# A minibinder along the strand edge of an alcohol dehydrogenase domain

A glutamate stood out among the mostly hydrophobic side chains of this site, on an alcohol dehydrogenase catalytic domain-containing protein from Bacillota.

Target sequence: MKATKTMKAVVIDGITPASAVHLTDAPVPRVRPGWVLVRVKAFGLNHSEQILRLEEITEGYIQKPVIPGIECVGVLEDPSDTGWQKGQTVVALMGGMGRSFDGSYADYALLPARPPRHAARRRAHRIRLPHRRPRRAIRPR

Starting 80-residue minibinder: QLPFDFDAEMFIVPLNDDDDDDEGEGEVDVELKQNGELVPYRVTIRVRLGENPTITYKFVDEDGDEFTYTTPLVSLPSLS

Computed backbone of the complex, before any changes:
């Protein structure tokens, strides 16, 4: 016995001034491997979302229609295959959220569960050192 | 508004909020692209919910230089 779940969301599909932003009904996303379902408790408002609504939405790389929003705090409703637990409070941001896939201006967000890149194992200045000549104890003859 | 651009990687950061529904804190090591270069940061994230909800980020680079950014939060009913 299964009912389609719905949620409230902001959905845009073209140039949308602030006065045209409104809530609509949308299906709650279904979880899939590699993606977690977050129940959004609150979200930030960022200048990038204004740029999206007024300008960038016409670009081919933007998902249309899209739920905007690049930043939120929420709780994991479905942790999928991540090993995190349902009920875990998370902050989620960036990575195409609200542009390449639906973002935080909704009751729920389905977000890719990708860990940060391996920052602990990198020293950026060692990887990106400017050209330097090795200084060795042996001098050229 | 967040201090980095659209090219940043996706981050989902778990917070410790066991004792207080209105506050949470977490930490993550990330690399952000700045001027074509990946720059590592330690980022501390603090969330306060309630009447004036915010997320505060503190970024610390390898040299110990830091900056802080605070985002006010809203909820969906307030967009109506």
């Amino acid at each position: 016995m299964k009912a389609t779940k719905t949620m409230k969301a902001v959905v845009i599909d073209g140039i949308t001034p602030a006065s045209a932003v409104h809530l609509t009904d949308a299906p709650v996303p279904r979880v899939r491997p590699g993606w977690v379902l977050v129940r959004v408790k609150a979200f930030g408002l960022n200048h990038s979302e204004q740029i999206l609504r007024l300008e960038e939405i016409t670009e081919g790389y933007i998902q249309k229609p899209v739920i905007p929003g690049i930043e939120c705090v929420g709780v994991l409703e479905d942790p999928s295959d991540t090993g995190w637990q349902k009920g875990q409070t998370v902050v989620a941001l960036m990575g195409g959220m609200g542009r390449s896939f639906d973002g935080s201006y909704a009751d729920y967000a389905l977000l890719p569960a990708r860990p940060p890149r391996h920052a602990a194992r990198r020293r950026a200045h060692r990887i990106r050192l400017p050209h330097r000549r090795p200084r060795r104890a042996i001098r050229p003859r | 508004q967040l201090p980095f651009d659209f090219d940043a990687e996706m981050f989902i950061v778990p917070l410790n909020d066991d004792d207080d529904d209105d506050e949470g804190e977490g930490e993550v090591d990330v690399e952000l692209k700045q001027n074509g270069e990946l720059v590592p940061y330690r980022v501390t994230i603090r969330v306060r919910l309630g009447e004036n909800p915010t997320i505060t980020y503190k970024f610390v680079d390898e040299d110990g230089d830091e900056f802080t950014y605070t985002t006010p939060l809203v909820s969906l009913p307030s967009l109506s």

Every structure and binding outcome here was predicted, and nothing was measured.

That glutamate, target Glu71, hydrogen-bonded to binder Tyr57 and Thr71. The binder's first strand paired with the target backbone at Val91 and Leu93, while its C-terminal loop covered target Phe43. All swaps were in the binder, and every variant shifted the pose.

## The first strand and its flanking loops

The first variant put valine in place of Ala8, leucine in place of Glu9 and leucine in place of Phe11. Ala8 and Glu9 had grazed target Met94 and Gly95, while Phe11 lay against target Leu93. The combination was predicted to be harmful. Leu11 preserved the old contacts and Leu9 gained a backbone bond to target Gly95, but binder Leu2 left target Leu93. No single culprit emerged.

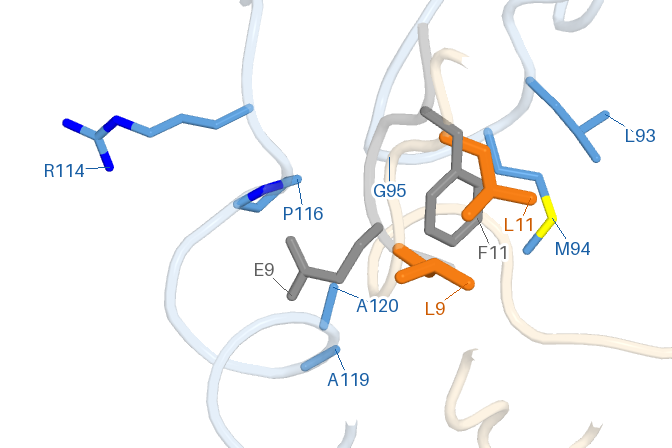
Leucines in place of Glu9 and Phe11 near target Leu93, Met94 and Gly95, with old side chains gray, new ones orange and target residues blue. Here and below, any dashes link polar atoms that lie close in one sampled model; the text goes by what most predictions agree on, which may be fewer bonds.

Next came glutamine in place of Met10, alanine in place of Val13 and aspartate in place of Pro14. Met10 had filled a target patch including Met97, Phe101 and Leu111; Val13 paired with target Val91, and Pro14 touched target Gln88. This was predicted to be very harmful. Ala13 kept the pairing and Asp14 bonded to Gln88, but Gln10 lost those hydrophobic partners, and binder Thr71 lost its bond to target Glu71. A polar amide may have suited the greasy patch poorly.

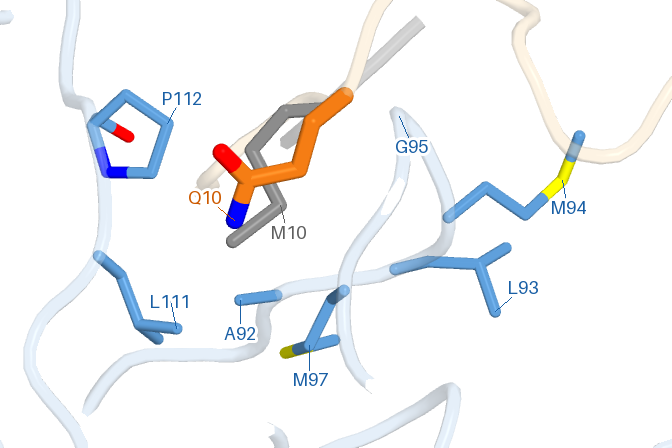
Glutamine in place of Met10, with target Leu93, Met97, Leu111 and Pro112.

Valine in place of Ala8, which skimmed target Met94, was then paired with aspartate in place of Pro14, which rested on target Gln88. The predicted effect was harmful. Val8 gained a backbone bond to target Gly95, but Asp14 made only glancing contact, and distant binder Leu76 left target Lys8, Leu23 and Tyr105. Losing proline's rigidity may have altered how the binder sat.

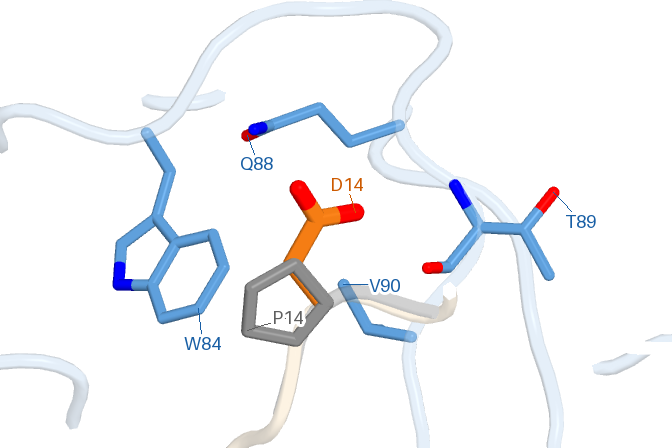
Aspartate in place of Pro14 near target Trp84 and Gln88, with the old binder laid onto the new pose.

Another variant combined valine in place of Ala8, aspartate in place of Met10 and alanine in place of Leu15. Besides the lightly engaged Ala8 and well-packed Met10, this replaced a leucine touching target Gln88, Thr89 and Val91. These swaps were predicted to be strongly harmful. Asp10 reached only target Gly95 and Pro115, and Ala15 kept only Thr89. Lost hydrophobic packing was the likely cost.

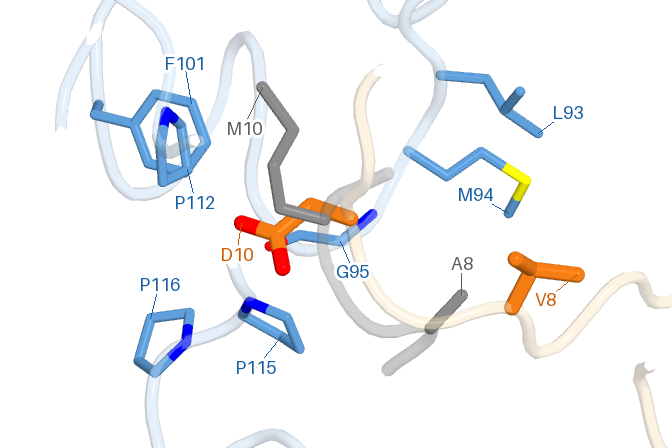
Aspartate in place of Met10 and valine in place of Ala8, with target Met94, Gly95, Phe101 and Pro115.

## The paired strand and the C-terminal region

Leucine in place of Phe11 returned, with threonine in place of Pro72 and aspartate in place of Pro77. Phe11 had paired with target Leu93, Pro72 brushed target Phe43, and Pro77 had no lasting partner. Predicted to be helpful, these swaps were carried forward as the best design so far. The new residues made essentially the old contacts, leaving the gain unexplained, although removing the prolines might have relaxed the backbone.

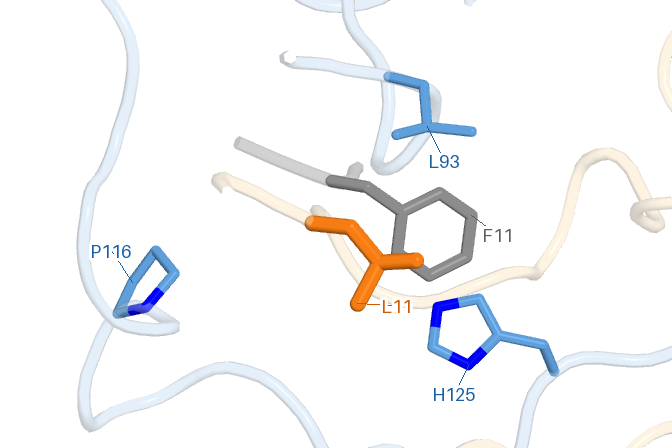
Leucine in place of Phe11, with target Leu93, Pro116 and His125.

Onto that design went glutamate in place of Asp7, leucine in place of Ile12 and arginine in place of Leu79. Asp7 had been free, Ile12 touched target Trp84, Val90 and Ala113, and Leu79 lay against target Phe43 and Tyr105. The set was predicted to be harmful. Leu12 traded Ala113 for target Ala92, while Arg79 abandoned the aromatic rings for target Lys8. That aromatic surface probably suited leucine better than a charged residue.

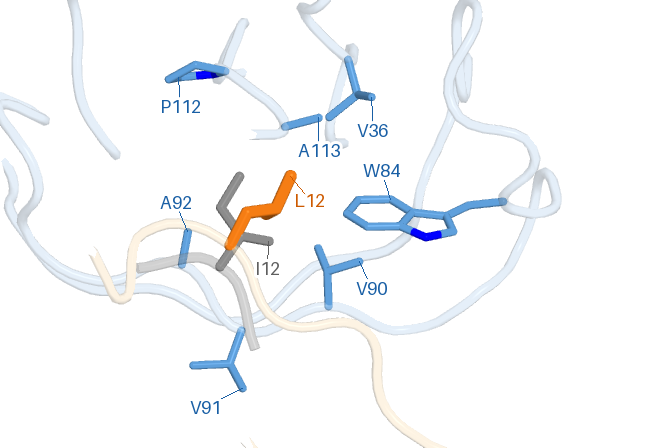
Leucine in place of Ile12, with target Trp84, Val90, Ala92 and Ala113.

Tyrosine in place of Val13, the backbone partner of target Val91, came with isoleucine in place of Leu32, which lay off the interface. Together they were predicted to be severely harmful. Tyr13 maintained the pairing, but binder Pro14 and Leu15 both let go of target Gln88. The bulky ring may have displaced the end of the strand.

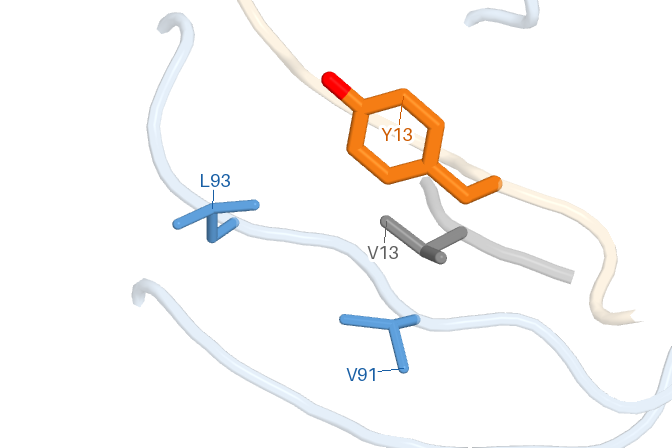
Tyrosine in place of Val13, with target Val91 and Leu93.

## The N-terminal loop and the sheet

The next variant had leucine in place of Glu9, which now rested against target Arg122, and asparagine in place of Lys33, which had no steady partner. It was predicted to be harmful. Leu9 only skimmed target Leu93 through Gly95, and Asn33 stayed unengaged. Giving up an acid near arginine without gaining firm packing may have been a poor trade.

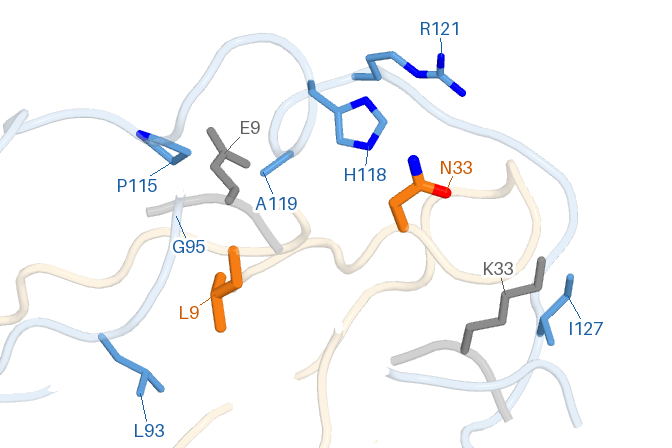
Leucine in place of Glu9 and asparagine in place of Lys33, with target Leu93, Gly95 and His118.

Glutamine in place of Asp5 was tested with phenylalanine in place of Ala8. Asp5 had grazed target Met94, and Ala8 by now made a backbone bond to target Gly95. The prediction marked the pair as harmful. Gln5 added no contact, and Phe8 leaned on Met94 but lost the backbone bond, which its packing perhaps could not repay.

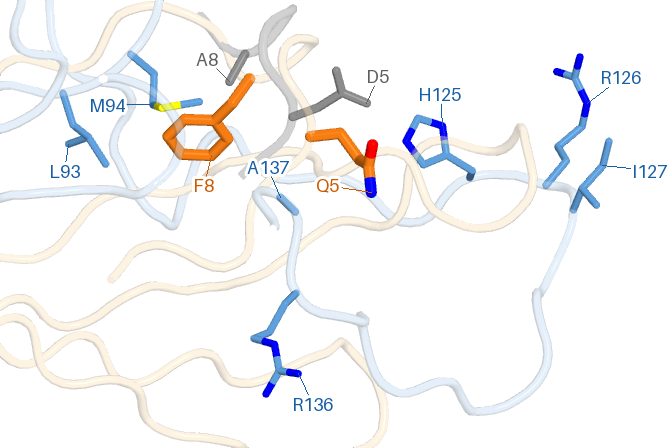
Glutamine in place of Asp5 and phenylalanine in place of Ala8, with target Leu93, Met94 and Ile127.

Then came glutamine in place of Leu2, leucine in place of Pro3 and isoleucine in place of Gln34. Only Leu2 had held steady contacts, with target Ile70 and Glu71. This variant was predicted to be harmful. Gln2 moved to target His47 and Ile34 reached target Ile138, while binder Phe4 left target Leu93 and Met94. The N-terminal loop seemed to have lost hydrophobic anchorage.

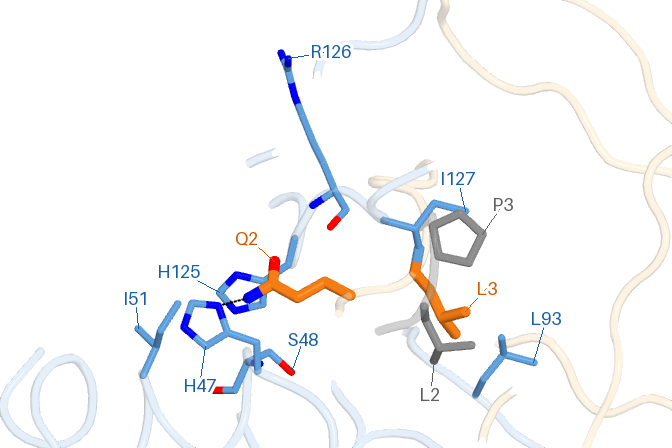
Glutamine in place of Leu2 and leucine in place of Pro3, with target His47, Ser48 and Leu93.

Asparagine in place of Glu9, the neighbor of target Arg122, accompanied lysine in place of Tyr57, which had bonded to target Glu71 and covered target Leu93. The swaps were predicted to be harmful. Asn9 gained a backbone bond to target Gly95 and Lys57 formed a salt bridge with Glu71, but the ring's packing was gone. The charge pair may not have repaid that loss and the cost of shedding water.

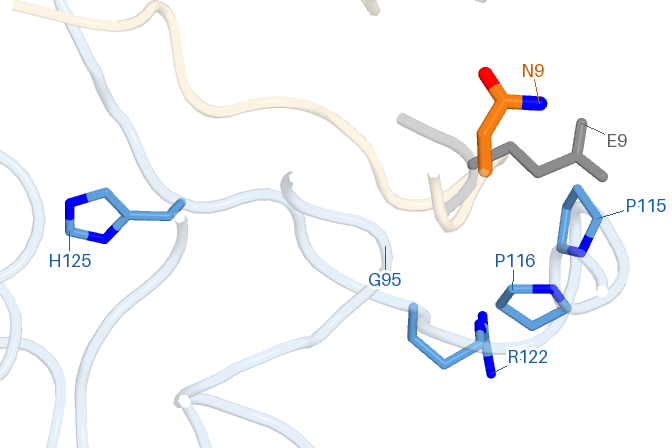
Asparagine in place of Glu9, with target Gly95, Pro115 and Arg122.

A further variant carried glutamate in place of Gln1, threonine in place of Leu32 and tyrosine in place of Leu38. Gln1 had brushed target Asn46 and His47, and neither leucine held the target. The net effect was predicted to be harmful. Glu1 bonded to the His47 backbone, but binder Phe4 slipped off target Leu93 and Met94. The leucines might have supported the binder's own fold, which these contacts could not show.

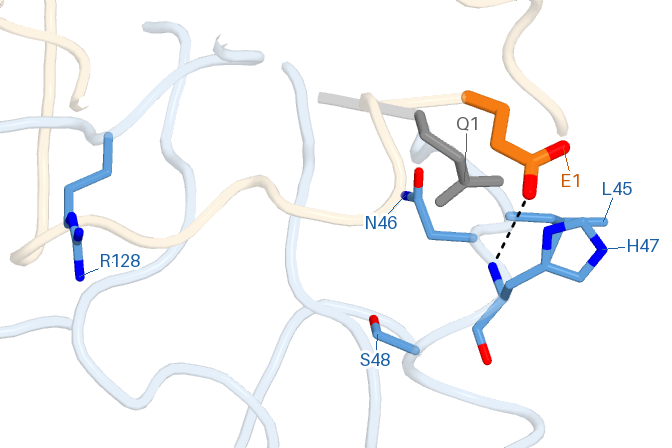
Glutamate in place of Gln1, with target Asn46, His47 and Ser48.

## The aromatic patch and the glycine loop

Tyrosine in place of Leu11, phenylalanine in place of Leu76 and methionine in place of Leu79 were tried together. Leu11 had touched target Leu93, and the other leucines shared target Phe43 and Tyr105. This combination was predicted to be harmful. Tyr11 kept the old contacts, Phe76 exchanged target Asp107 for Ala9, and Met79 lost Tyr105. Leucine's shape possibly fitted the aromatic patch better.

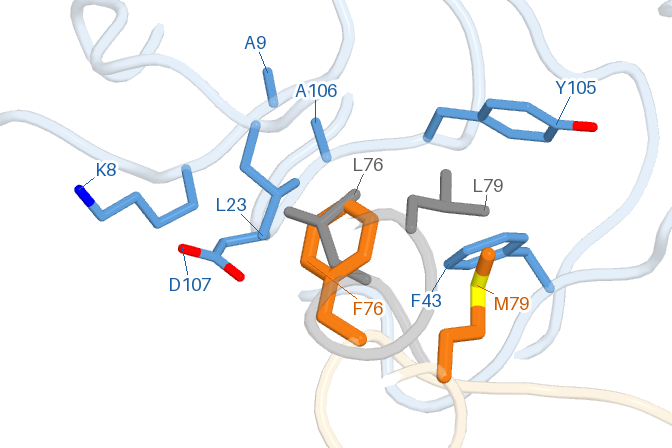
Phenylalanine in place of Leu76 and methionine in place of Leu79, with target Leu23, Phe43 and Tyr105.

Serine in place of Glu9 arrived with threonine in place of Ser75. Glu9 had lain against target Arg122, while Ser75 skimmed target Lys41 and Phe43. The pair was predicted to be helpful and joined the best design so far. Thr75 remained peripheral, but Ser9 met target Met94 and made a backbone bond to Gly95. Binder Phe6 gained target Ile70, Met94 and a backbone bond to Gly96, although binder Met10 shed some packing. Leucine and asparagine at position 9 had also bonded to Gly95 in losing variants, so the wider settling of the loop may have mattered more.

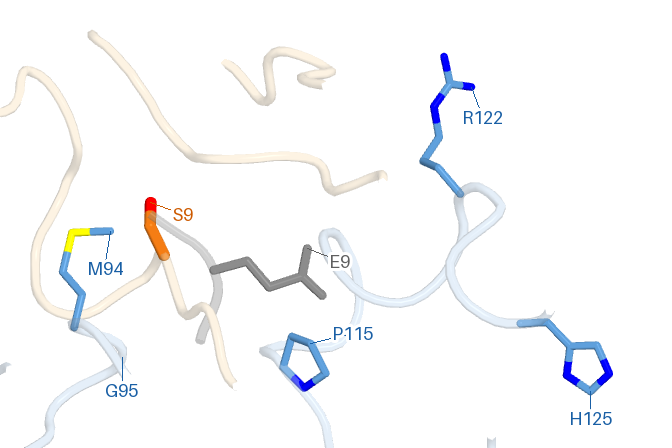
Serine in place of Glu9, with target Met94, Gly95 and Arg122.

That design then received valine in place of Ala8, now without a steady partner, and leucine in place of Ser9, which held target Met94 and Gly95. The change was predicted to be very harmful. Both new residues made only glancing contact, position 9 lost its backbone bond, and binder Phe6 left target Ser48 and Ile70. The larger side chains probably kept the loop from seating closely.

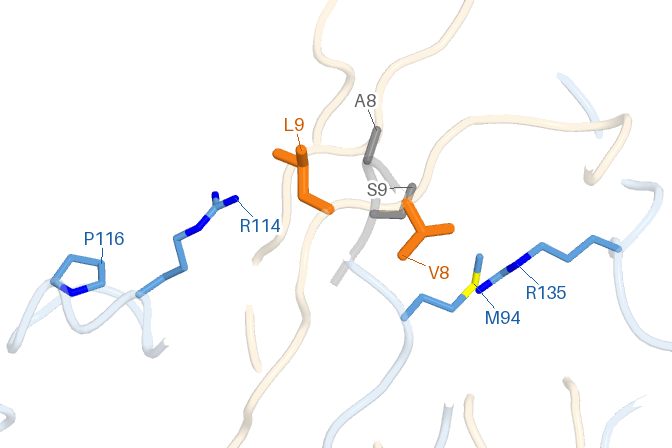
Leucine in place of Ser9 and valine in place of Ala8, with target Met94, Arg114 and Pro116.

Asparagine in place of Met10 was combined with phenylalanine in place of Glu31. Met10 had still touched target Gly95 and Pro112, and Glu31 grazed target His118. These swaps were predicted to be harmful. Asn10 merely brushed target Pro115, Phe31 found no partner, and binder Phe6 again left target Ser48 and Ile70. Methionine may have helped anchor the adjoining loop.

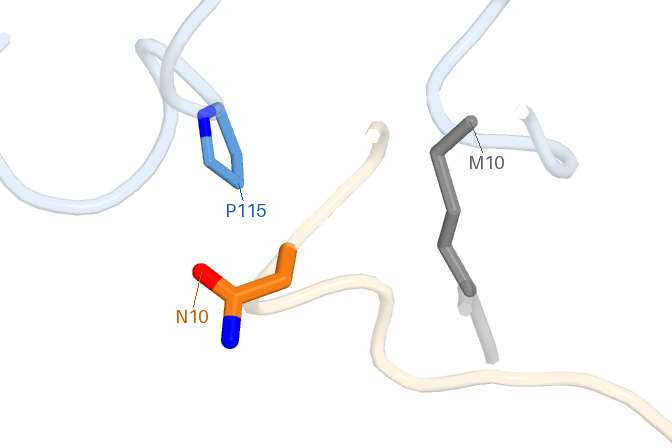
Asparagine in place of Met10 near target Pro115, with the old binder laid onto the new pose.

## The whole interface

The best design overall carried Ser9, Leu11, Thr72, Thr75 and Asp77. It was predicted to be far better than the start, with a confidently modelled interface.

Final sequence: QLPFDFDASMLIVPLNDDDDDDEGEGEVDVELKQNGELVPYRVTIRVRLGENPTITYKFVDEDGDEFTYTTTLVTLDSLS

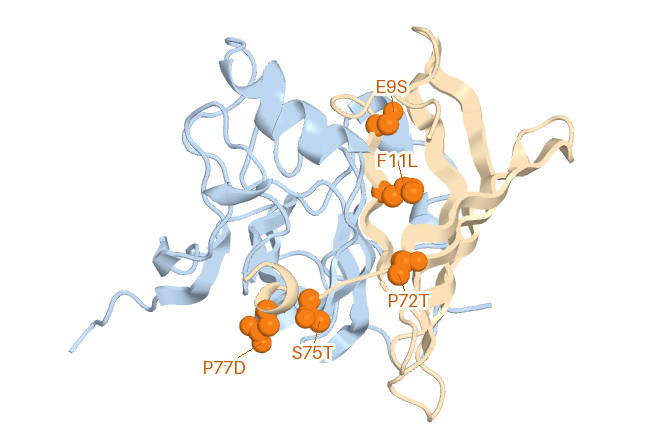
The final complex, with the target pale blue, the binder pale orange and side chains that differ from the start as orange spheres.

The predictions favored a binder whose positions 9, 11, 13 and 15 paired through the backbone with target Gly95, Leu93, Val91 and Thr89. Along that stretch they favored small residues at 8 and 9, methionine at 10, aliphatic side chains at 11, 12, 13 and 15, and proline at 14. Binder Phe6 lay against target Ile70 and Met94, binder Tyr57 and Thr71 offered hydroxyls to target Glu71, and binder Leu73, Val74, Leu76 and Leu79 covered the patch around target Phe43.

They disfavored variants with polar residues at binder positions 2 or 10, larger hydrophobic residues at 8 or 9, alanine or tyrosine at 13, aspartate at 14, lysine at 57, or replacements for Leu76 and Leu79. Because the swaps always came in groups, each of these preferences remained an inference.